The surface this nanobody covered on its target, a GNAT acetyltransferase domain-containing protein from Clostridium, was a patchwork of helix, strand and loop. It was rich in charged side chains, with a few hydrophobic ones scattered among them.

Target sequence: MLSHKGTEAINADRLLLRRFELSDAYDMFKNWANDSEVTKFLSWKPHSSIEVTKEILEKWGNEYNNNIYNWAIELKEIGEVIGSICIVKLDEKNYSCEIGYCTSRIYWGKGIMSESLKAVIDYLFLK

Starting nanobody: EVQLVESGGGLVQAGGSLRLSCVASGIDLSKYSMAWYRQPPGNERDWVATIGPYATSYADSVKGRFTVSRDNAKNTLYLQMNSLEPEDTATYYCWDKWNQIWGQGTLVTVSS

Computed backbone of the complex, before any changes:
Amino acid sequence: MLSHKGTEAINADRLLLRRFELSDAYDMFKNWANDSEVTKFLSWKPHSSIEVTKEILEKWGNEYNNNIYNWAIELKEIGEVIGSICIVKLDEKNYSCEIGYCTSRIYWGKGIMSESLKAVIDYLFLK
Amino acid sequence: EVQLVESGGGLVQAGGSLRLSCVASGIDLSKYSMAWYRQPPGNERDWVATIGPYATSYADSVKGRFTVSRDNAKNTLYLQMNSLEPEDTATYYCWDKWNQIWGQGTLVTVSS
Repeated sequence: MLSHKGTEAINADRLLLRRFELSDAYDMFKNWANDSEVTKFLSWKPHSSIEVTKEILEKWGNEYNNNIYNWAIELKEIGEVIGSICIVKLDEKNYSCEIGYCTSRIYWGKGIMSESLKAVIDYLFLK
Repeated sequence: EVQLVESGGGLVQAGGSLRLSCVASGIDLSKYSMAWYRQPPGNERDWVATIGPYATSYADSVKGRFTVSRDNAKNTLYLQMNSLEPEDTATYYCWDKWNQIWGQGTLVTVSS
């Protein structure tokens, strides 16, 4: 059995991966959740208002009690949440998982996703 | 209504220490993230530190020298600033990320 317990904070080089908080609403909305170019490859629609984002964060906050794997990606350089990474499916027996992720378009191609992925994989399988 | 009032700024020699306070009203600090920003003279506001329900984070320029904390009973956010450098000279603001409200700021001047 893996030793991890849901979404724990992970300190990476440029990033802090942590649980989403209600106060992340404006960063999330501004940086990716209202962006149709980010969401067009995803299964959910862009958030139409900040209130939709606040409601989602309230819902996710309650789900952490069920040991879900859903991280806010905070960029330490600016102190903003610029994306998310979550586990869609975890196969502990075969040491594998399916990852869902989004990042702000202005941070595409800068290694943010690679750093986030490495941090999550290390947390899940090497701890 | 949310209000944020900073205090504790002043003039200090390089190498010295100050503790800033931000008294909040209208918000429960235990539930929401609060941040410190600073605005050096003639420049934009820069992020300094954030304290939230689950984590604390710092800009690289202040890590190891500054500590953010809070006293939920007094609804007050603190920034302990040690080993101050002239480059730390700025107006320091507390920021309520949930309500998008700034305090009025408190000036810190670090002399060489």

Every structure and every change in binding described here was computed, and none was measured. A script chose the substitutions and applied them to the incumbent, the best design so far. Numbering runs sequentially along each chain, without an antibody scheme.

In the starting model, the binder's Ser33 in CDR1 hydrogen-bonded to the target's Glu21 and, through a backbone bond, to Ser23. In CDR2, Pro53 and Tyr54 leaned on the same glutamate, while Ser57 bonded to the target's Glu74. In CDR3, Lys97 formed a salt bridge with the target's Asp27, and Trp98 and Gln100 lay against helices. The framework's Trp47 covered the target's Lys76, Ile78 and Gly79.

The first design combined G52Y and Q100F, and the predicted call was greatly reduced binding. The binder's Gly52 in CDR2 had only grazed the target's Glu21, while Gln100 had rested on the target's Tyr26. With aromatic rings at both positions there was no reliable pose, and neither could be blamed alone.

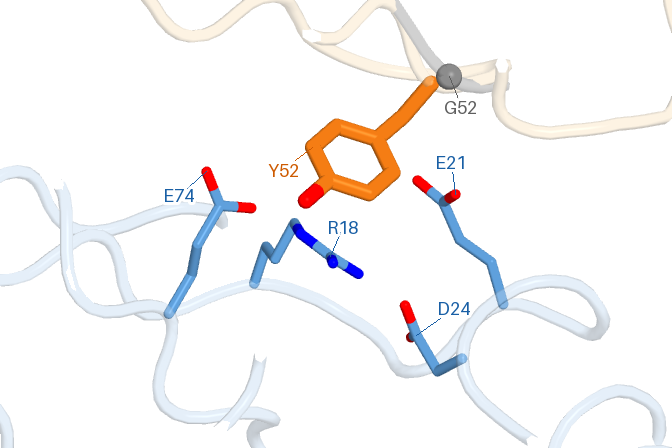
G52Y overlaid on the incumbent's pose near the target's Arg18, Glu21, Asp24 and Glu74, with the old residue gray, the new side chain orange and the target's residues blue. Each close-up shows one of several predicted models, with close polar atoms joined by dashes; the text follows the consensus of the predictions, so the two can differ.

For S30I with G52H, the computation gave weaker binding. The binder's Ser30 in CDR1 had made no consistent contact, which made position 52 the likelier suspect, though the model was too uncertain to show what histidine did there.

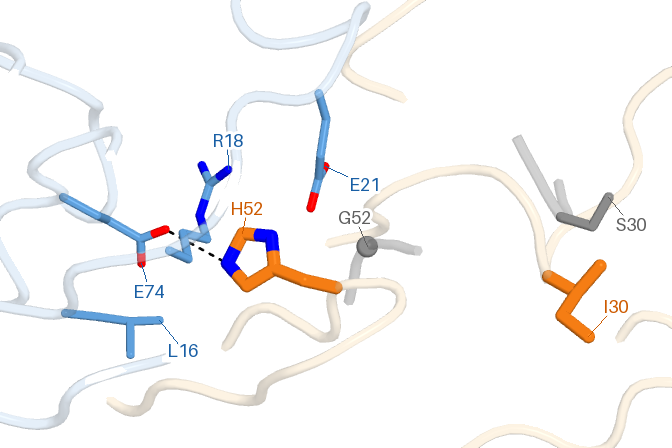
G52H and S30I, with the target's Leu16, Arg18, Glu21 and Glu74.

With Y54D and Q100F, recognition of the target was expected to deteriorate sharply. The binder's Tyr54 had lain against the target's Arg19 and Glu21. No dependable pose emerged, but aspartate would remove that ring and could put a negative charge beside the glutamate.

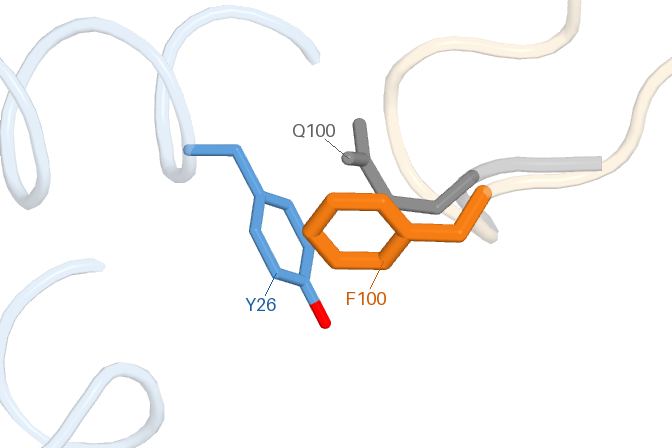
Q100F overlaid on the incumbent's pose, beside the target's Tyr26.

S33N with G52P was a probable impairment, and a large one, in the model. The new residues could not be placed with confidence. Asparagine may have been too long to copy the binder serine's bond to the target's Glu21, and proline may have restricted a loop that glycine had left free to bend.

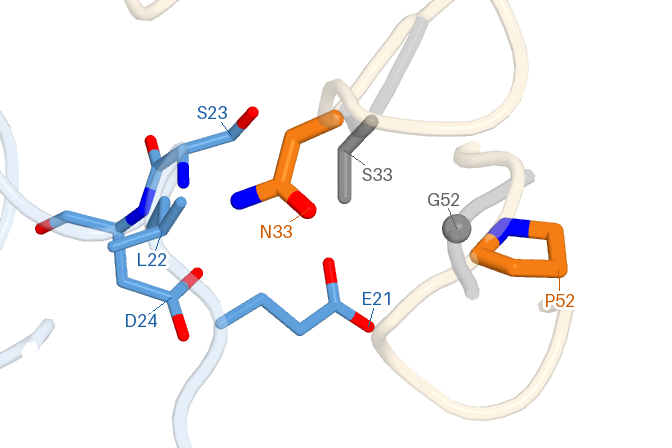
S33N and G52P overlaid on the incumbent's pose, with the target's Glu21, Leu22, Ser23 and Asp24.

The design carrying A55G and W98F was predicted to bind less strongly. The binder's Ala55 in CDR2 had brushed the target's Leu16, Arg18 and Glu21, and Trp98 had covered the target's Leu22 and Lys54. Both substitutions shrank a side chain and perhaps gave up packing, although the pose was too doubtful to tell.

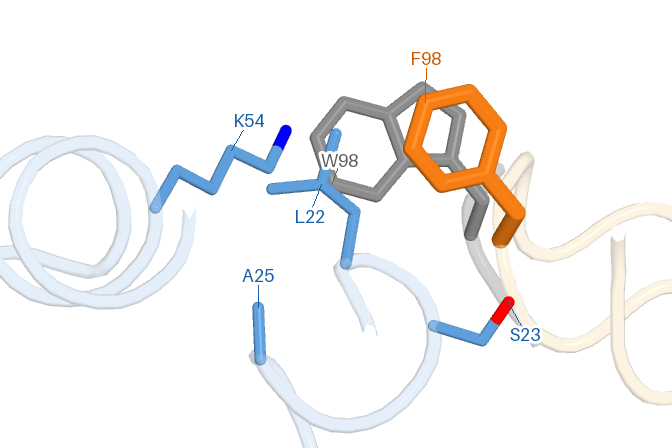
W98F, with the target's Leu22, Ser23, Ala25 and Lys54.

Judged against the incumbent, the computed effect of S33N with S57L was a large reduction in binding. Both binder serines had made hydrogen bonds to target glutamates, Glu21 and Glu74 respectively. A leucine side chain cannot make such a bond, but without a trustworthy pose its share of the loss was unclear.

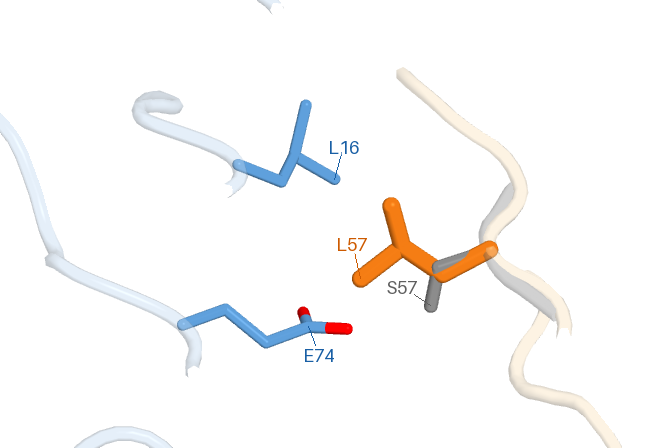
S57L overlaid on the incumbent's pose, near the target's Leu16 and Glu74.

Next came G52W with Y54R, and the prediction was much poorer binding. Arginine might have seemed a good partner for the target's Glu21, but the binder's Tyr54 had also touched the target's Arg19, a possible source of repulsion. Tryptophan meanwhile added great bulk, and the model found no convincing arrangement.

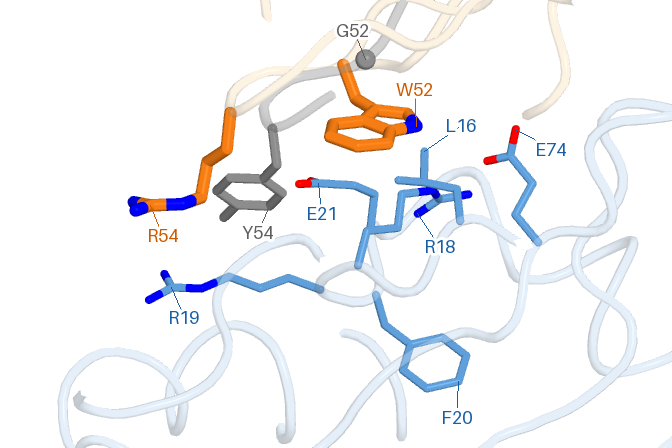
G52W and Y54R, with target residues including Arg18, Arg19, Glu21 and Glu74.

Binding computed for G52K with Y58H was far weaker. The binder's Tyr58 in CDR2 had scarcely reached the target's Lys76, so little direct contact was at stake. The pose was unresolved, but lysine may have lacked room at position 52 despite the acidic residues nearby.

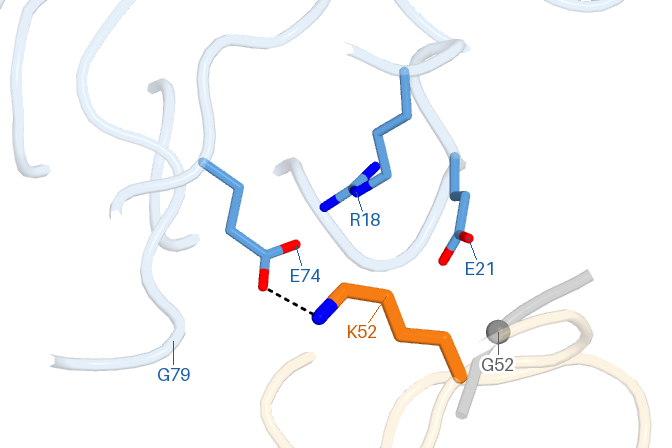
G52K, with the target's Arg18, Glu21, Glu74 and Gly79.

Once G52D and W98L were made, predicted recognition deteriorated badly. A negative charge at binder position 52 thus fared no better than a positive one. Leucine also offered less surface than tryptophan for the target's Leu22 and Lys54, though no reliable pose showed whether that mattered.

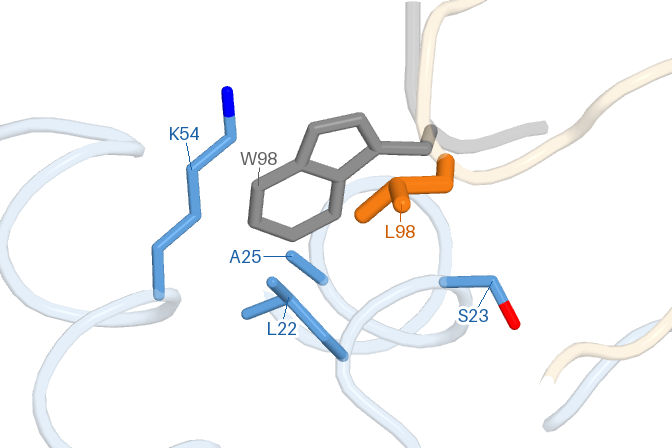
W98L, with the target's Leu22, Ser23, Ala25 and Lys54.

Y54T with S57L was modelled as a severe impairment. The binder gave up both its ring against the target's Arg19 and Glu21 and its hydroxyl at the target's Glu74, and it no longer settled convincingly. Threonine may simply have been too short to stand in for tyrosine.

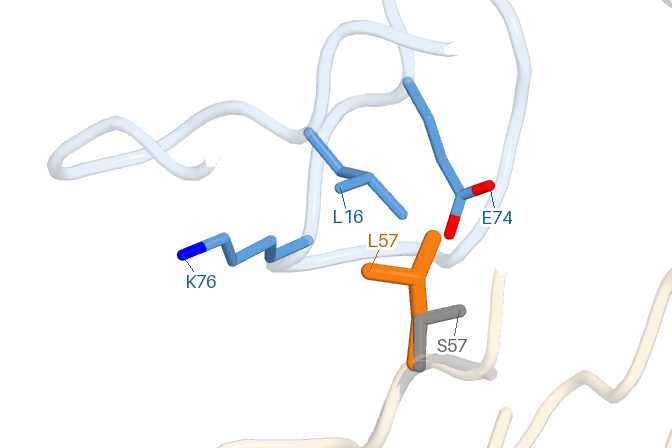
S57L overlaid on the incumbent's pose, with the target's Leu16, Glu74 and Lys76.

The design with S33R and G52V was expected to bind far less strongly. Both substitutions enlarged small binder residues next to the target's Glu21. Crowding was a reasonable inference, though the new contacts could not be established.

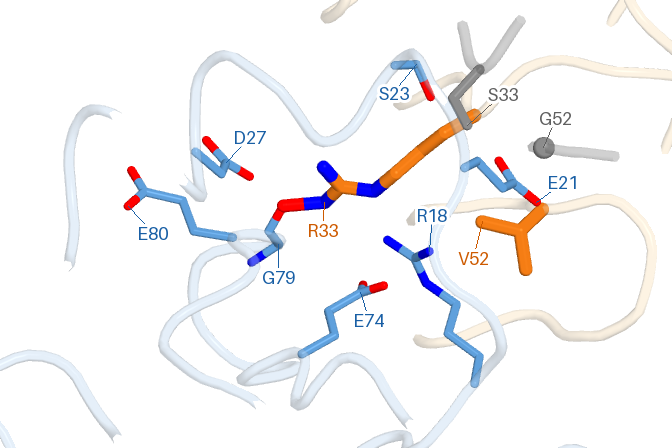
S33R and G52V, with target residues including Arg18, Glu21, Ser23 and Asp27.

The predicted effect of A55Y with W98Y, against the incumbent, was an improvement. Where alanine had hardly reached, the binder's Tyr55 hydrogen-bonded to the target's Arg18 and lay against both Arg18 and Glu21. Tyrosine suits such long, charged side chains, offering a ring for their stems and a hydroxyl for their tips. The binder's Tyr98 kept the contacts with the target's Leu22 and Lys54 and added Ser23, while Tyr54 let go of the target's Arg19. Either substitution could have contributed, and both were carried into the new incumbent.

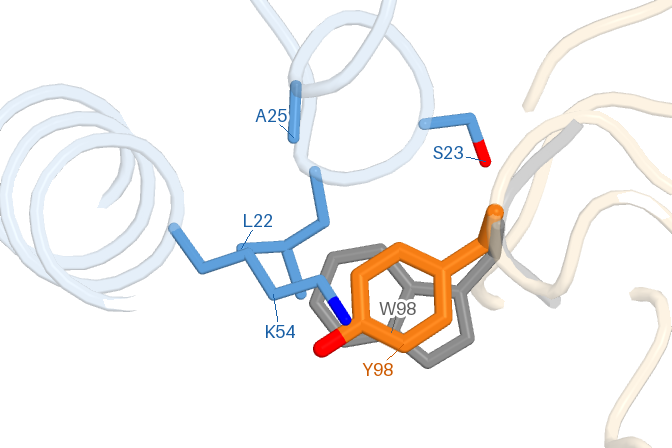
W98Y, with the target's Leu22, Ser23, Ala25 and Lys54.

For T56S with Y58F, the predicted call was essentially no change. The binder's Ser56 skimmed the target's Leu16 as threonine had, and Phe58 lost a faint touch on the target's Lys76. These conservative CDR2 changes appeared peripheral and were not kept.

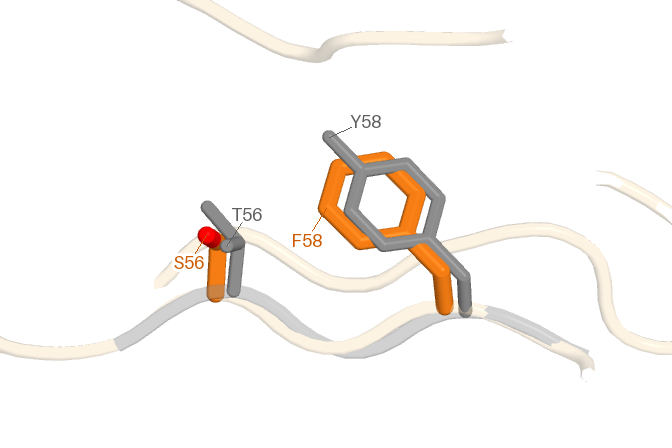
T56S and Y58F, with no target residue close enough to be drawn.

For S33G with P53L, the computation gave tighter binding. The binder's Gly33 surrendered the hydrogen bond to the target's Glu21 but kept the backbone bond to Ser23. Leu53 still pressed against that glutamate, and both it and Tyr54 gained backbone hydrogen bonds to it. Proline lacks a backbone NH, so replacing it plausibly supplied a donor and let the loop adjust. The binder's Lys97 also met the target's Ser23 and was no longer close to the like-charged Arg18, while the binder's Tyr32 left the target's Leu22. With the two substitutions together, this became the incumbent.

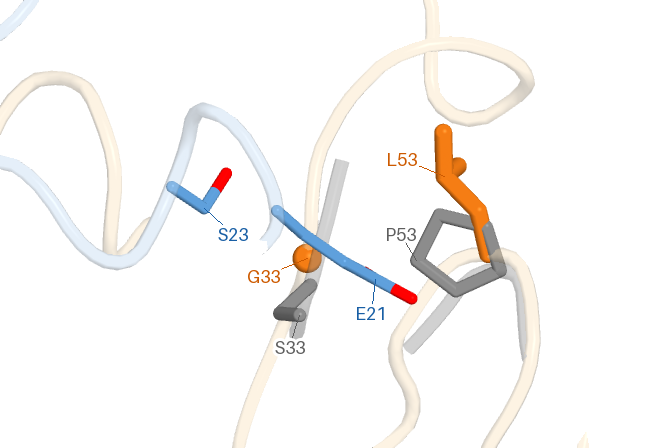
S33G and P53L, with the target's Glu21 and Ser23.

With Y55L and Q100W, recognition was predicted to deteriorate steeply. Leucine could not reproduce the tyrosine's hydrogen bond to the target's Arg18, and tryptophan may have been too bulky beside the target's Tyr26. There was no credible pose to distinguish these explanations.

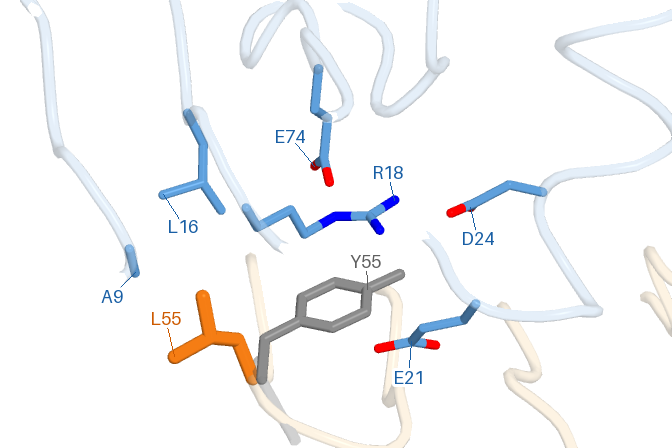
Y55L, with target residues including Leu16, Arg18 and Glu21.

L53P with Y55E came out as a predicted impairment. With proline restored, binder positions 53 and 54 lost their backbone bonds to the target's Glu21. The binder's Glu55 touched the target's Ala9 and Arg18 but formed no salt bridge, despite the complementary charge. The binder's Lys97 also lost its bridge to the target's Asp27 and again sat near Arg18. Renewed packing by the binder's Tyr32 and Tyr54 apparently did not compensate, and the incumbent stayed.

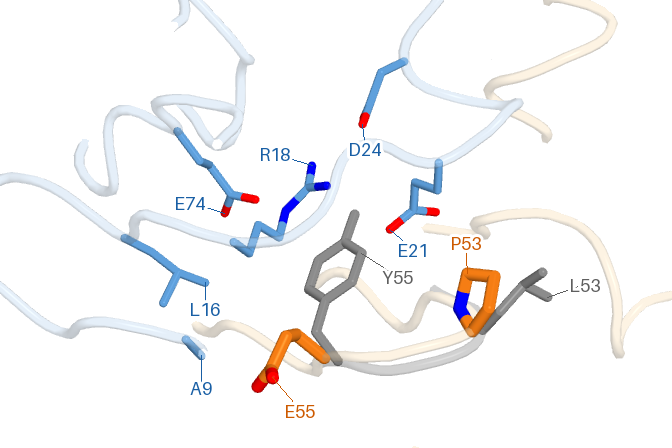
Y55E and L53P, with target residues including Ala9, Arg18 and Glu21.

The design with L53I and S57L was predicted to bind about as strongly as the incumbent. The binder's Ile53 preserved the packing and backbone bond at the target's Glu21. Leu57 traded a hydrogen bond for packing against the target's Leu16, Glu74 and Lys76, while the binder's Trp47 shifted from the target's Lys76 to Glu77. Neither substitution was kept, but the tolerance of leucine here suggested that its earlier partners, or the earlier background, accounted for those losses.

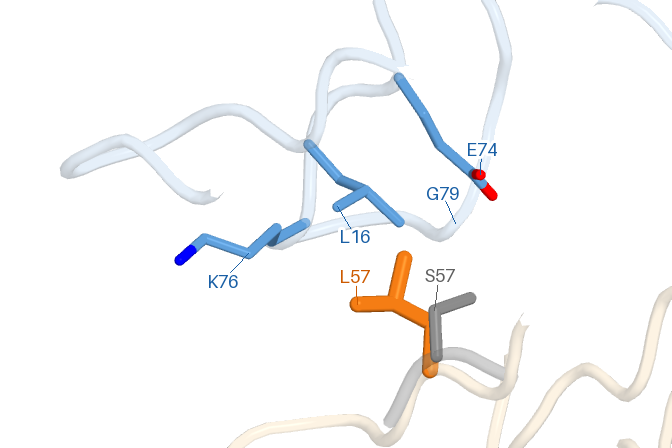
S57L, with the target's Leu16, Glu74, Lys76 and Gly79.

The best design overall carried S33G, P53L, A55Y and W98Y. It was predicted to bind far better than the start, with moderate confidence in the modelled interface.

Final sequence: EVQLVESGGGLVQAGGSLRLSCVASGIDLSKYGMAWYRQPPGNERDWVATIGLYYTSYADSVKGRFTVSRDNAKNTLYLQMNSLEPEDTATYYCWDKYNQIWGQGTLVTVSS

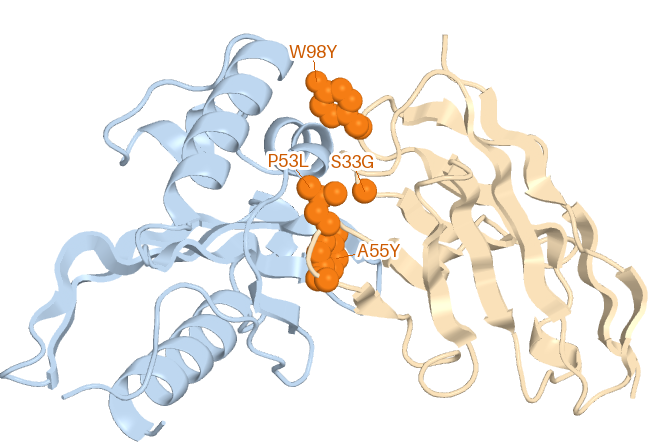
The final complex, with the target pale blue, the binder pale orange and the side chains that differ from the start as orange spheres.

The predictions favored a CDR2 that gripped the target's Arg18 and Glu21. That meant leucine or isoleucine at binder position 53, backbone hydrogen bonds from positions 53 and 54, and a tyrosine at 55 that could both pack and bond. Position 33 did best small, and 57 accepted either a bonding serine or a packing leucine. Around this core, the binder's Tyr98 covered the target's Leu22, Ser23 and Lys54, Lys97 paired with the target's Asp27, Gln100 rested on the target's Tyr26, and Trp47 lay over the target's Lys76, Ile78 and Gly79.

The predictions disfavored replacing the binder's Gly52 or Tyr54, enlarging position 33, putting glycine, leucine or glutamate at 55, phenylalanine or leucine at 98, or an aromatic ring at 100. Because substitutions always came in pairs, these cautions are inferences, best supported at Gly52, where every replacement tried came with weaker predicted binding.